Substitutions in a nanobody designed against a DUF982 protein

The target, a DUF982 domain-containing protein from Mesorhizobium: MTLARCRKVARPTGAHHGPSNLHPSSARLPPTHWFSPPVPVSGEQTGMTHMVNTVEAASEHLLQWTKRGPKWNQAVRACMAALADQATPQEVRRCFRLAAMEEGKLVGAAEKA

The starting nanobody, numbered sequentially along its chain: QVQLVESGGGLVQPGGSLRLSCAASRSISDSLVMGWYRQAPGKERESVASHLLVGIIYYADSVKGRFTISRDNAKNTVYLQMNSLKPEDTAVYYCTTLGADEEPASWGQGTQVTVSS

Predicted starting complex, target first:
Amino acid sequence: MTLARCRKVARPTGAHHGPSNLHPSSARLPPTHWFSPPVPVSGEQTGMTHMVNTVEAASEHLLQWTKRGPKWNQAVRACMAALADQATPQEVRRCFRLAAMEEGKLVGAAEKA
Amino acid sequence: QVQLVESGGGLVQPGGSLRLSCAASRSISDSLVMGWYRQAPGKERESVASHLLVGIIYYADSVKGRFTISRDNAKNTVYLQMNSLKPEDTAVYYCTTLGADEEPASWGQGTQVTVSS
């Protein structure tokens, strides 16, 4: 009798270092850079809210936006750094949220000067 | 300071194709963003296509499947291949970049695309 086991005990014993995620076998799906909590942004269509929780998704939204002011610049640079593993996804979240406020796309935020 | 010069615009019939070029005055190999905006008369400017250095690409829904952005670092040039053109694609198309330094984004002067019978 063959027992079906959960053979994948994915325990990151120090494997969160180095560029192993750049291995050719993983080239189909590049690593996703998650952050939390999600940043709620409005889309182009009225009433649509997108819950942005990855650096990759934040990058796509930034490229859609048109004002491209100082906070947008900083968010793009943060995204690039995080995609190169030279900044954290949480750093991106902070910068992206400010860029969303600058673009007028941040949903449900209490405005602070 | 980078200078951007767009070219390749013109008058084309519906269903036709054009390729826009954006020549930069200095190397674009480390530019974080290269992209194309357009603005039609009486409309707000919209982002058409943009290319992040690491390969993330954005296309507006109205142009997906018809337009392709690319860059040639050896020629310091960004391209927008526009296929299956429609009258609603009529606009001035602007090239834009964001460099690796802390300077603001740069824009070109624009090139006119007119799609008309």

The site is mostly helical. The target presents hydrophobic Leu63, Trp72, Val76, Met80 and Leu83, along with polar Glu56, Ser59, Gln64, Asn73 and Arg77, and loop residues Glu44, Thr66 and Arg68. The nanobody meets it with all three CDRs and part of its framework. Every structure and outcome here is computed, not measured. Each trial alters the template, the best nanobody so far, and is compared with it.

Trial 1 introduces Val54→Pro in CDR2, with Ala100→Pro and Ala105→Glu in CDR3, and ranks better. Ala105 has no steady partner, whereas the glutamate packs against the target's Arg68 and forms a salt bridge with it. Pro100 keeps the backbone hydrogen bond to target Arg77 and may stiffen the loop, while Pro54 gives up the valine's contact with target Met80 and Leu83. The charge pair is a plausible source of the gain, though it is not isolated. All three substitutions enter the template.

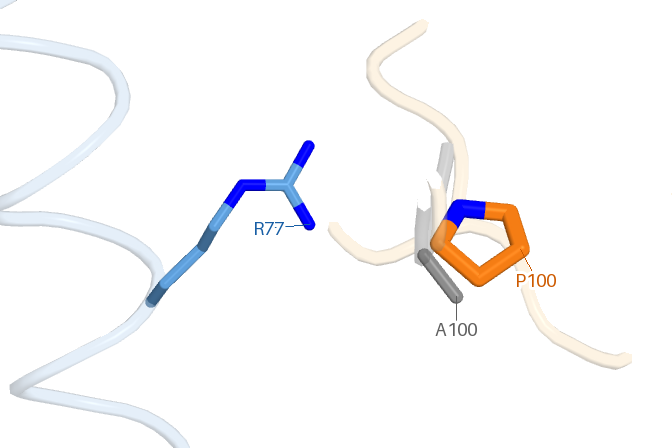
Ala100→Pro near target Arg77, with the old binder laid onto the new pose; old side chains are gray, new ones orange and target residues blue. Here and below, any dashes link polar atoms that lie close in one sampled model; a bond that most other predictions lack is treated as absent in the text.

Trial 2, with Gly99→Tyr, Pro100→Ala and Glu105→Ser in CDR3, is inferior by the score. Positions 99 and 100 still hydrogen-bond to the target's Arg77 through their backbones. Ser105, short and neutral, loses the salt bridge to target Arg68 and only grazes Asn73, which may explain the decline.

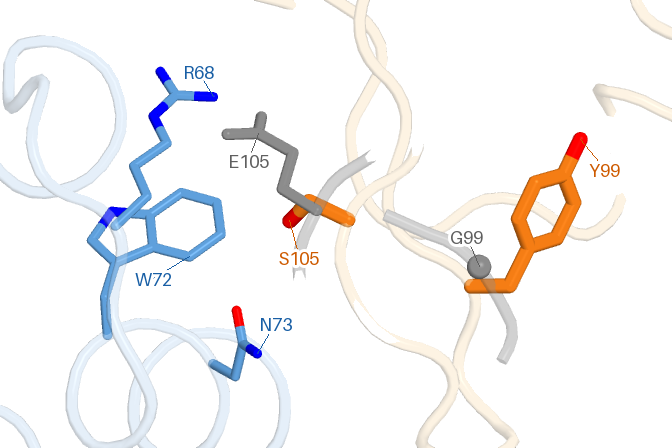
Glu105→Ser and Gly99→Tyr, with target Arg68, Trp72 and Asn73.

In trial 3, Ser50→Asn, Ile56→Met and Tyr59→Arg in CDR2 rank far worse. Asn50 keeps the serine's packing on the target's Leu63 and adds hydrogen bonds to that residue's backbone and to Arg68. Met56 covers target Glu56 and Ser59 as isoleucine does, and Arg59 loses only a faint touch on target Glu44. The nanobody's Glu105 stops packing on Arg68, but the contacts hardly explain so large a drop.

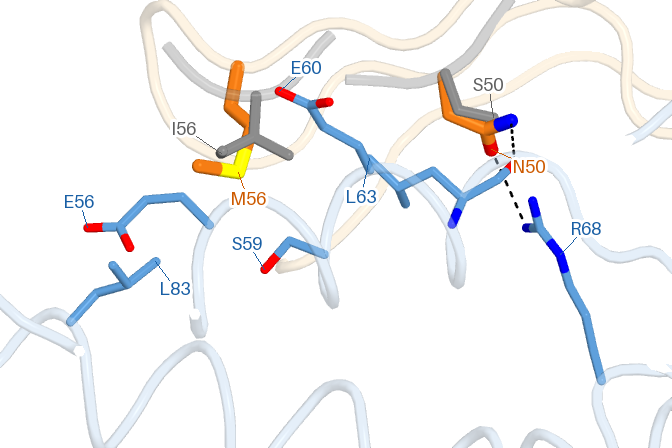
Ile56→Met and Ser50→Asn, with target Glu56, Ser59, Leu63 and Arg68.

Trial 4 makes Leu52→Gly, Leu53→Arg and Tyr58→Arg, again in CDR2, and ranks far worse, with no reliable placement of the nanobody. In the template, the leucines cover the target's Leu63, Met80 and Leu83, while Tyr58 lies against Leu63 and Gln64 and hydrogen-bonds to Glu44. Removing a side chain and adding two charges probably spoils this largely hydrophobic fit.

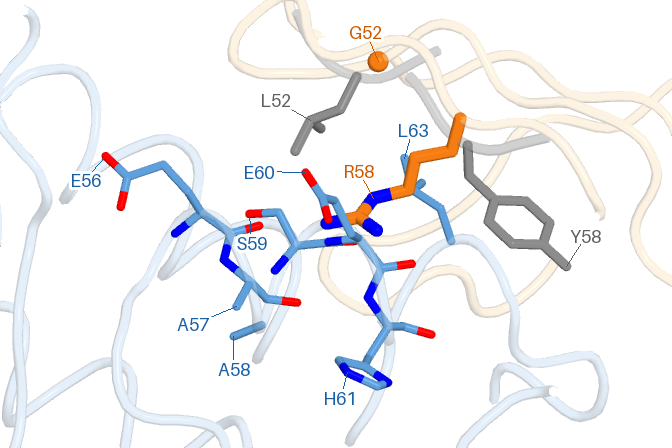
Tyr58→Arg and Leu52→Gly near target Glu56, Glu60 and Leu63, with the variant laid onto the earlier design's pose.

Tyr58→Arg, Pro100→Tyr and Glu105→Phe make up trial 5, which is far inferior by the score. The prediction settles on no convincing complex. The ring that rests on the target's Leu63 and the carboxylate that pairs with its Arg68 are removed together, so either loss could be responsible, as could the bulkier residue at 100.

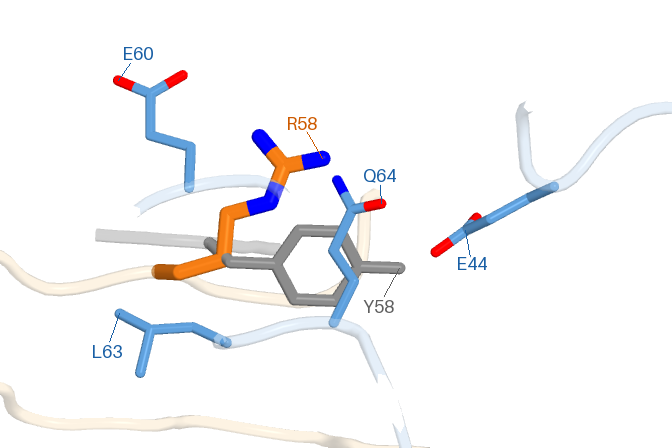
Tyr58→Arg, with target Glu44, Glu60, Leu63 and Gln64.

Trial 6 combines Tyr58→Asp, Pro104→Gly and Glu105→Ile and ranks far worse, its docking also uncertain. In the template's pose, aspartate would bring a negative charge toward the target's Glu44, and isoleucine could not pair with its Arg68. Pro104 only brushes target Asn73, though glycine there might loosen CDR3.

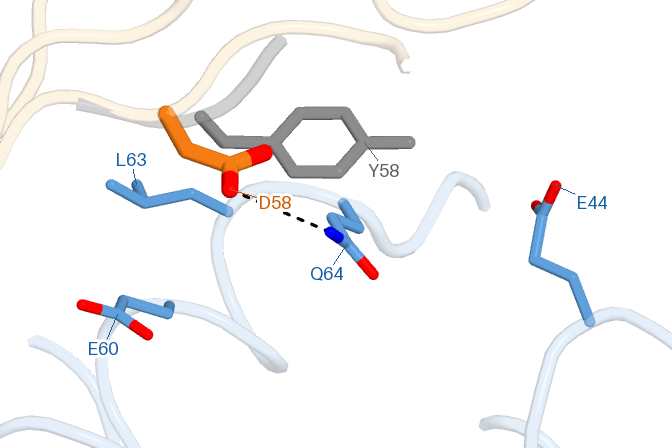
Tyr58→Asp, with target Glu44, Glu60, Leu63 and Gln64.

Trial 7 brings Met34→Thr in CDR1, with Glu102→Gln and Pro104→Arg in CDR3, and is superior by the score. Glu102 only skims the target's Asn73 and Arg77, but Gln102 makes backbone hydrogen bonds to both. Neither Thr34 nor Arg104 has a steady target contact. Elsewhere in the nanobody, Pro54 now packs on target Leu83, and Gly99 loses its hydrogen bond to Arg77. A slightly reseated CDR3 may account for the gain, although no single substitution can be credited. All three are carried forward.

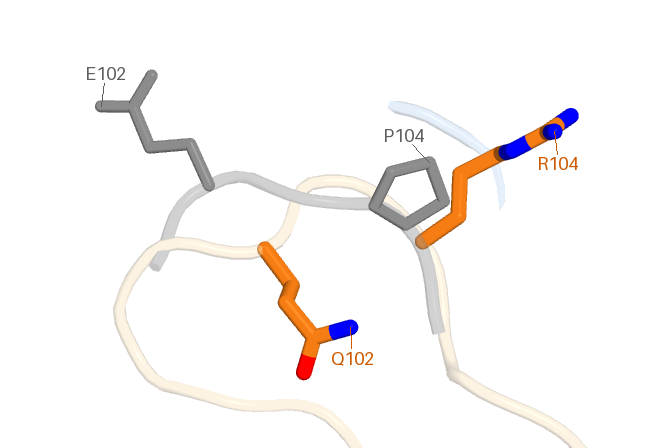
Glu102→Gln and Pro104→Arg, with the old binder laid onto the new pose and no target residue close enough to draw.

With Leu52→Ile, Leu98→Met and Glu103→Lys, trial 8 ranks far worse. Ile52 keeps the target's Leu63 and Met80 and adds Val76, while Met98 keeps Trp72 and adds Asn73. Lys103, however, loses the glutamate's backbone hydrogen bond to Asn73. That loss, or the reversed charge near an arginine-bearing surface, may outweigh the extra packing.

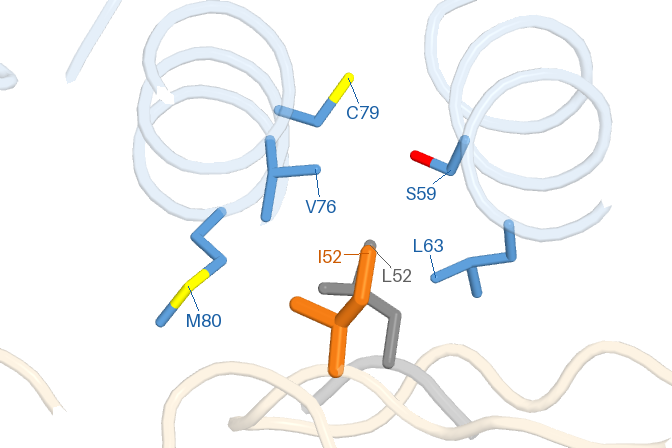
Leu52→Ile, with target Leu63, Val76 and Met80.

Trial 9 tests Leu53→Gly, Tyr58→Phe and Pro100→Asp and ranks about the same, so the template stays. Position 53 has little contact with the target's Met80 before or after. Phe58 keeps the packing on target Leu63 and Gln64 without the hydrogen bond to Glu44, and Asp100 adds a salt bridge to the backbone bond with target Arg77. The nanobody's Val33 and Leu52 gain hydrophobic contacts, while Pro54 loses its own. The ring at 58 seems to matter more than its hydroxyl, though gains and losses may be cancelling.

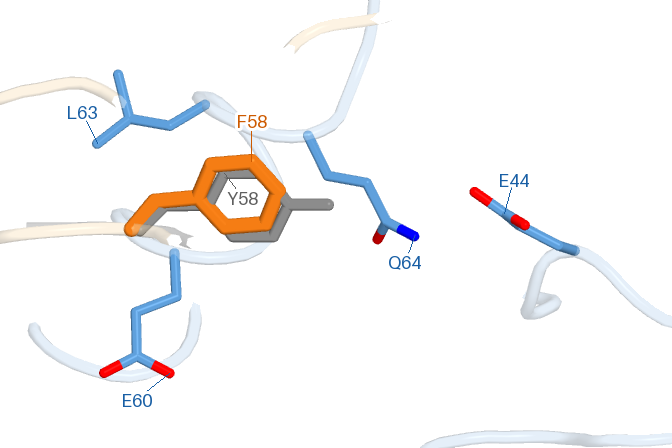
Tyr58→Phe, with target Glu44, Glu60, Leu63 and Gln64.

Leu52→Ile, Pro54→Phe and Gln102→Ile leave trial 10 far inferior by the score. Ile52 meets the same target residues as leucine, Leu63 and Met80. Phe54 trades the proline's partner, target Leu83, for Met80 and Ala84, and Ile102 keeps its backbone bond to target Arg77 but not to Asn73. Both trials containing Ile52 fare badly, yet both also lose a bond to Asn73, so the cause is ambiguous.

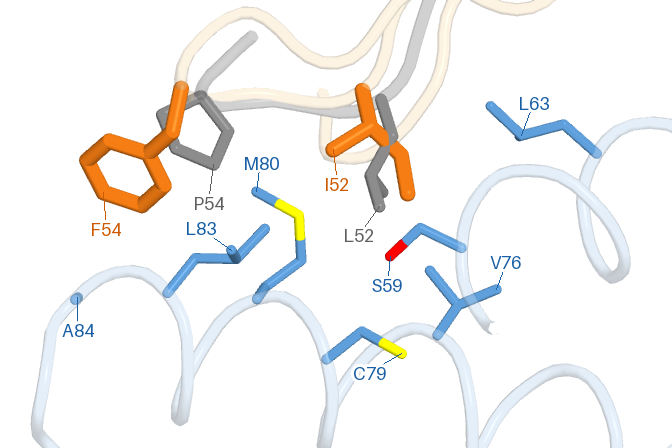
Leu52→Ile and Pro54→Phe, with target Leu63, Met80, Leu83 and Ala84.

In trial 11, Pro54→Phe, Tyr58→Thr and Pro100→Gln rank far worse. Phe54 again moves from the target's Leu83 to Met80 and Ala84. Thr58 still touches target Leu63 and Gln64, presumably covering less than a ring, and misses Glu44. Gln100 retains the backbone bond to target Arg77. The nanobody's Ser47 and Ser50 gain hydrogen bonds to target Arg68, but Ser47 and Ile56 lose some packing, and Gln102 lets go of target Asn73.

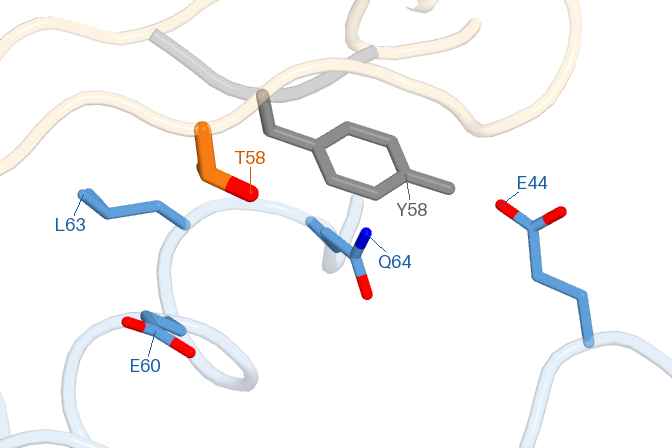
Tyr58→Thr, with target Glu44, Glu60, Leu63 and Gln64.

Trial 12 pairs Leu32→Phe in CDR1 with Leu98→Asp and Gly99→Arg in CDR3, and ranks far worse. Phe32 adds the target's Val76 to the leucine's partners, Arg77 and Met80, and position 99 remains marginal. Asp98 all but loses the leucine's packing on target Trp72, and the nanobody's Gln102 and Glu103 lose their backbone bonds to the target. A carboxylate is a poor partner for the indole face, and may unseat the loop.

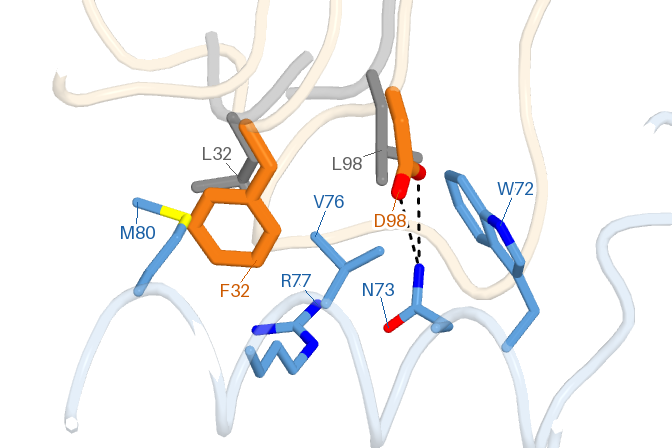
Leu32→Phe and Leu98→Asp, with target Trp72, Val76, Arg77 and Met80.

Trial 13 changes CDR3 through Leu98→Pro, Pro100→Thr and Glu105→Arg, and is far inferior by the score. No dependable pose emerges. Proline replaces the leucine that packs on the target's Trp72 and constrains the backbone, while Arg105 would face a like charge in target Arg68. Either could be disruptive.

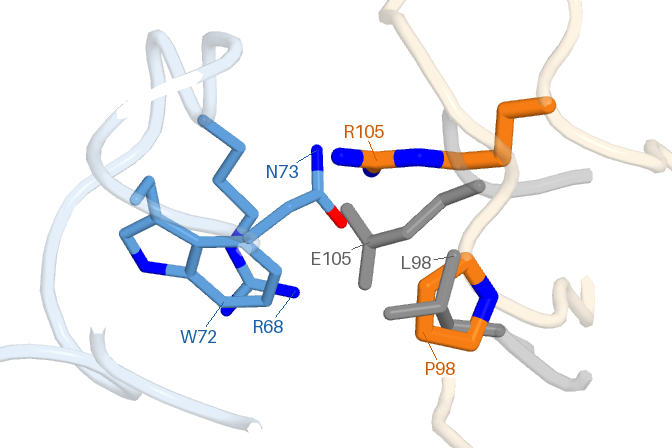
Glu105→Arg and Leu98→Pro, with target Arg68, Trp72 and Asn73.

Ser50→Asp, Tyr58→Gly and Glu105→Pro, in trial 14, rank far worse. The nanobody docks differently: Asp50 leaves the target's Leu63 for a salt bridge with Arg77, Gly58 merely grazes that arginine, and Pro105 lies on target Met80 and Leu83. Without the ring at 58 and the charge at 105, the original orientation apparently lacks support.

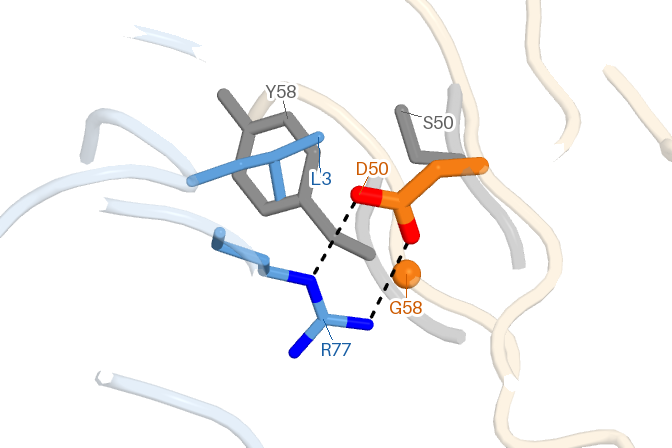
Tyr58→Gly and Ser50→Asp, with target Leu3 and Arg77 and the old binder laid onto the new pose.

Trial 15, carrying Pro54→Val, Gly99→Leu and Arg104→Glu, ranks worse. The substituted positions change little in their contacts: Val54 still packs on the target's Leu83, Leu99 only brushes its Arg77, and position 104 remains without a partner. The cost may be indirect, since the nanobody's Leu52 loses target Leu63 and its Gln102 loses the bond to Asn73.

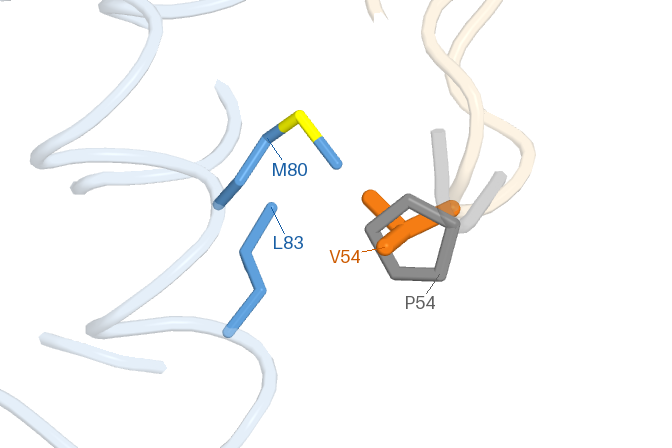
Pro54→Val, with target Met80 and Leu83.

Trial 16 makes Val33→Lys in CDR1 along with Tyr58→His and Glu105→Gln, and is far inferior by the score, with no trustworthy complex. Val33 and Tyr58 both pack on the target's Leu63 in the template, and charged lysine and polar histidine probably suit that surface less well. Glutamine keeps the glutamate's size but cannot form a salt bridge with target Arg68.

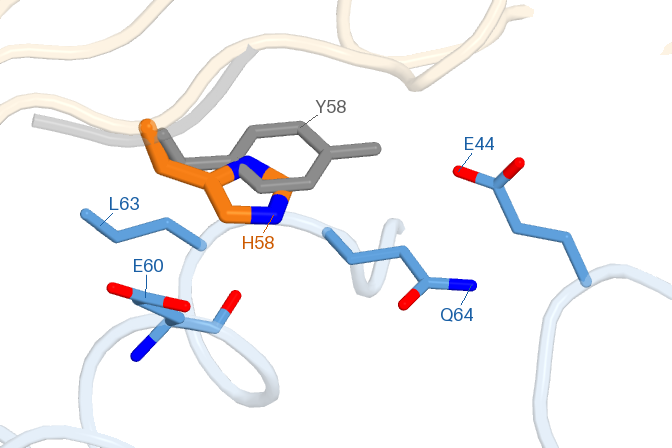
Tyr58→His near target Glu44, Leu63 and Gln64, with the variant laid onto the earlier design's pose.

The best design overall comes from trial 7 and carries Met34→Thr, Val54→Pro, Ala100→Pro, Glu102→Gln, Pro104→Arg and Ala105→Glu. It ranks far better than the start, and its interface is predicted with confidence.

Its sequence is: QVQLVESGGGLVQPGGSLRLSCAASRSISDSLVTGWYRQAPGKERESVASHLLPGIIYYADSVKGRFTISRDNAKNTVYLQMNSLKPEDTAVYYCTTLGPDQERESWGQGTQVTVSS

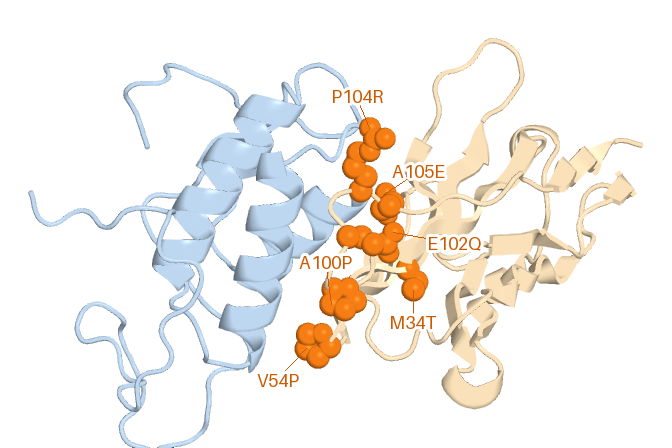
The final complex, with the target pale blue, the nanobody pale orange and side chains that differ from the start as orange spheres.

Since substitutions always come in groups, the preferences at single positions are inferences. The predictions favor hydrophobic cover for the target's Leu63, Met80 and Leu83, supplied by the nanobody's Leu32, Val33, Leu52, Pro54 and Ile56, with a tyrosine or phenylalanine ring at 58. Small Ser47 and Ser50 sit against target Leu63, and framework Tyr37 hydrogen-bonds to target Arg68. In CDR3 they favor leucine at 98 against target Trp72, glutamate at 105 opposite target Arg68, and a loop shape that lets positions 100, 102 and 103 make backbone hydrogen bonds to target Arg77 or Asn73.

The predictions disfavor variants that put charge on the hydrophobic patch, shrink the residue at 58, place phenylalanine at 54, remove the negative charge at 105 or pull CDR3 off the target's Asn73. Extra contacts elsewhere do not appear to make up for those losses.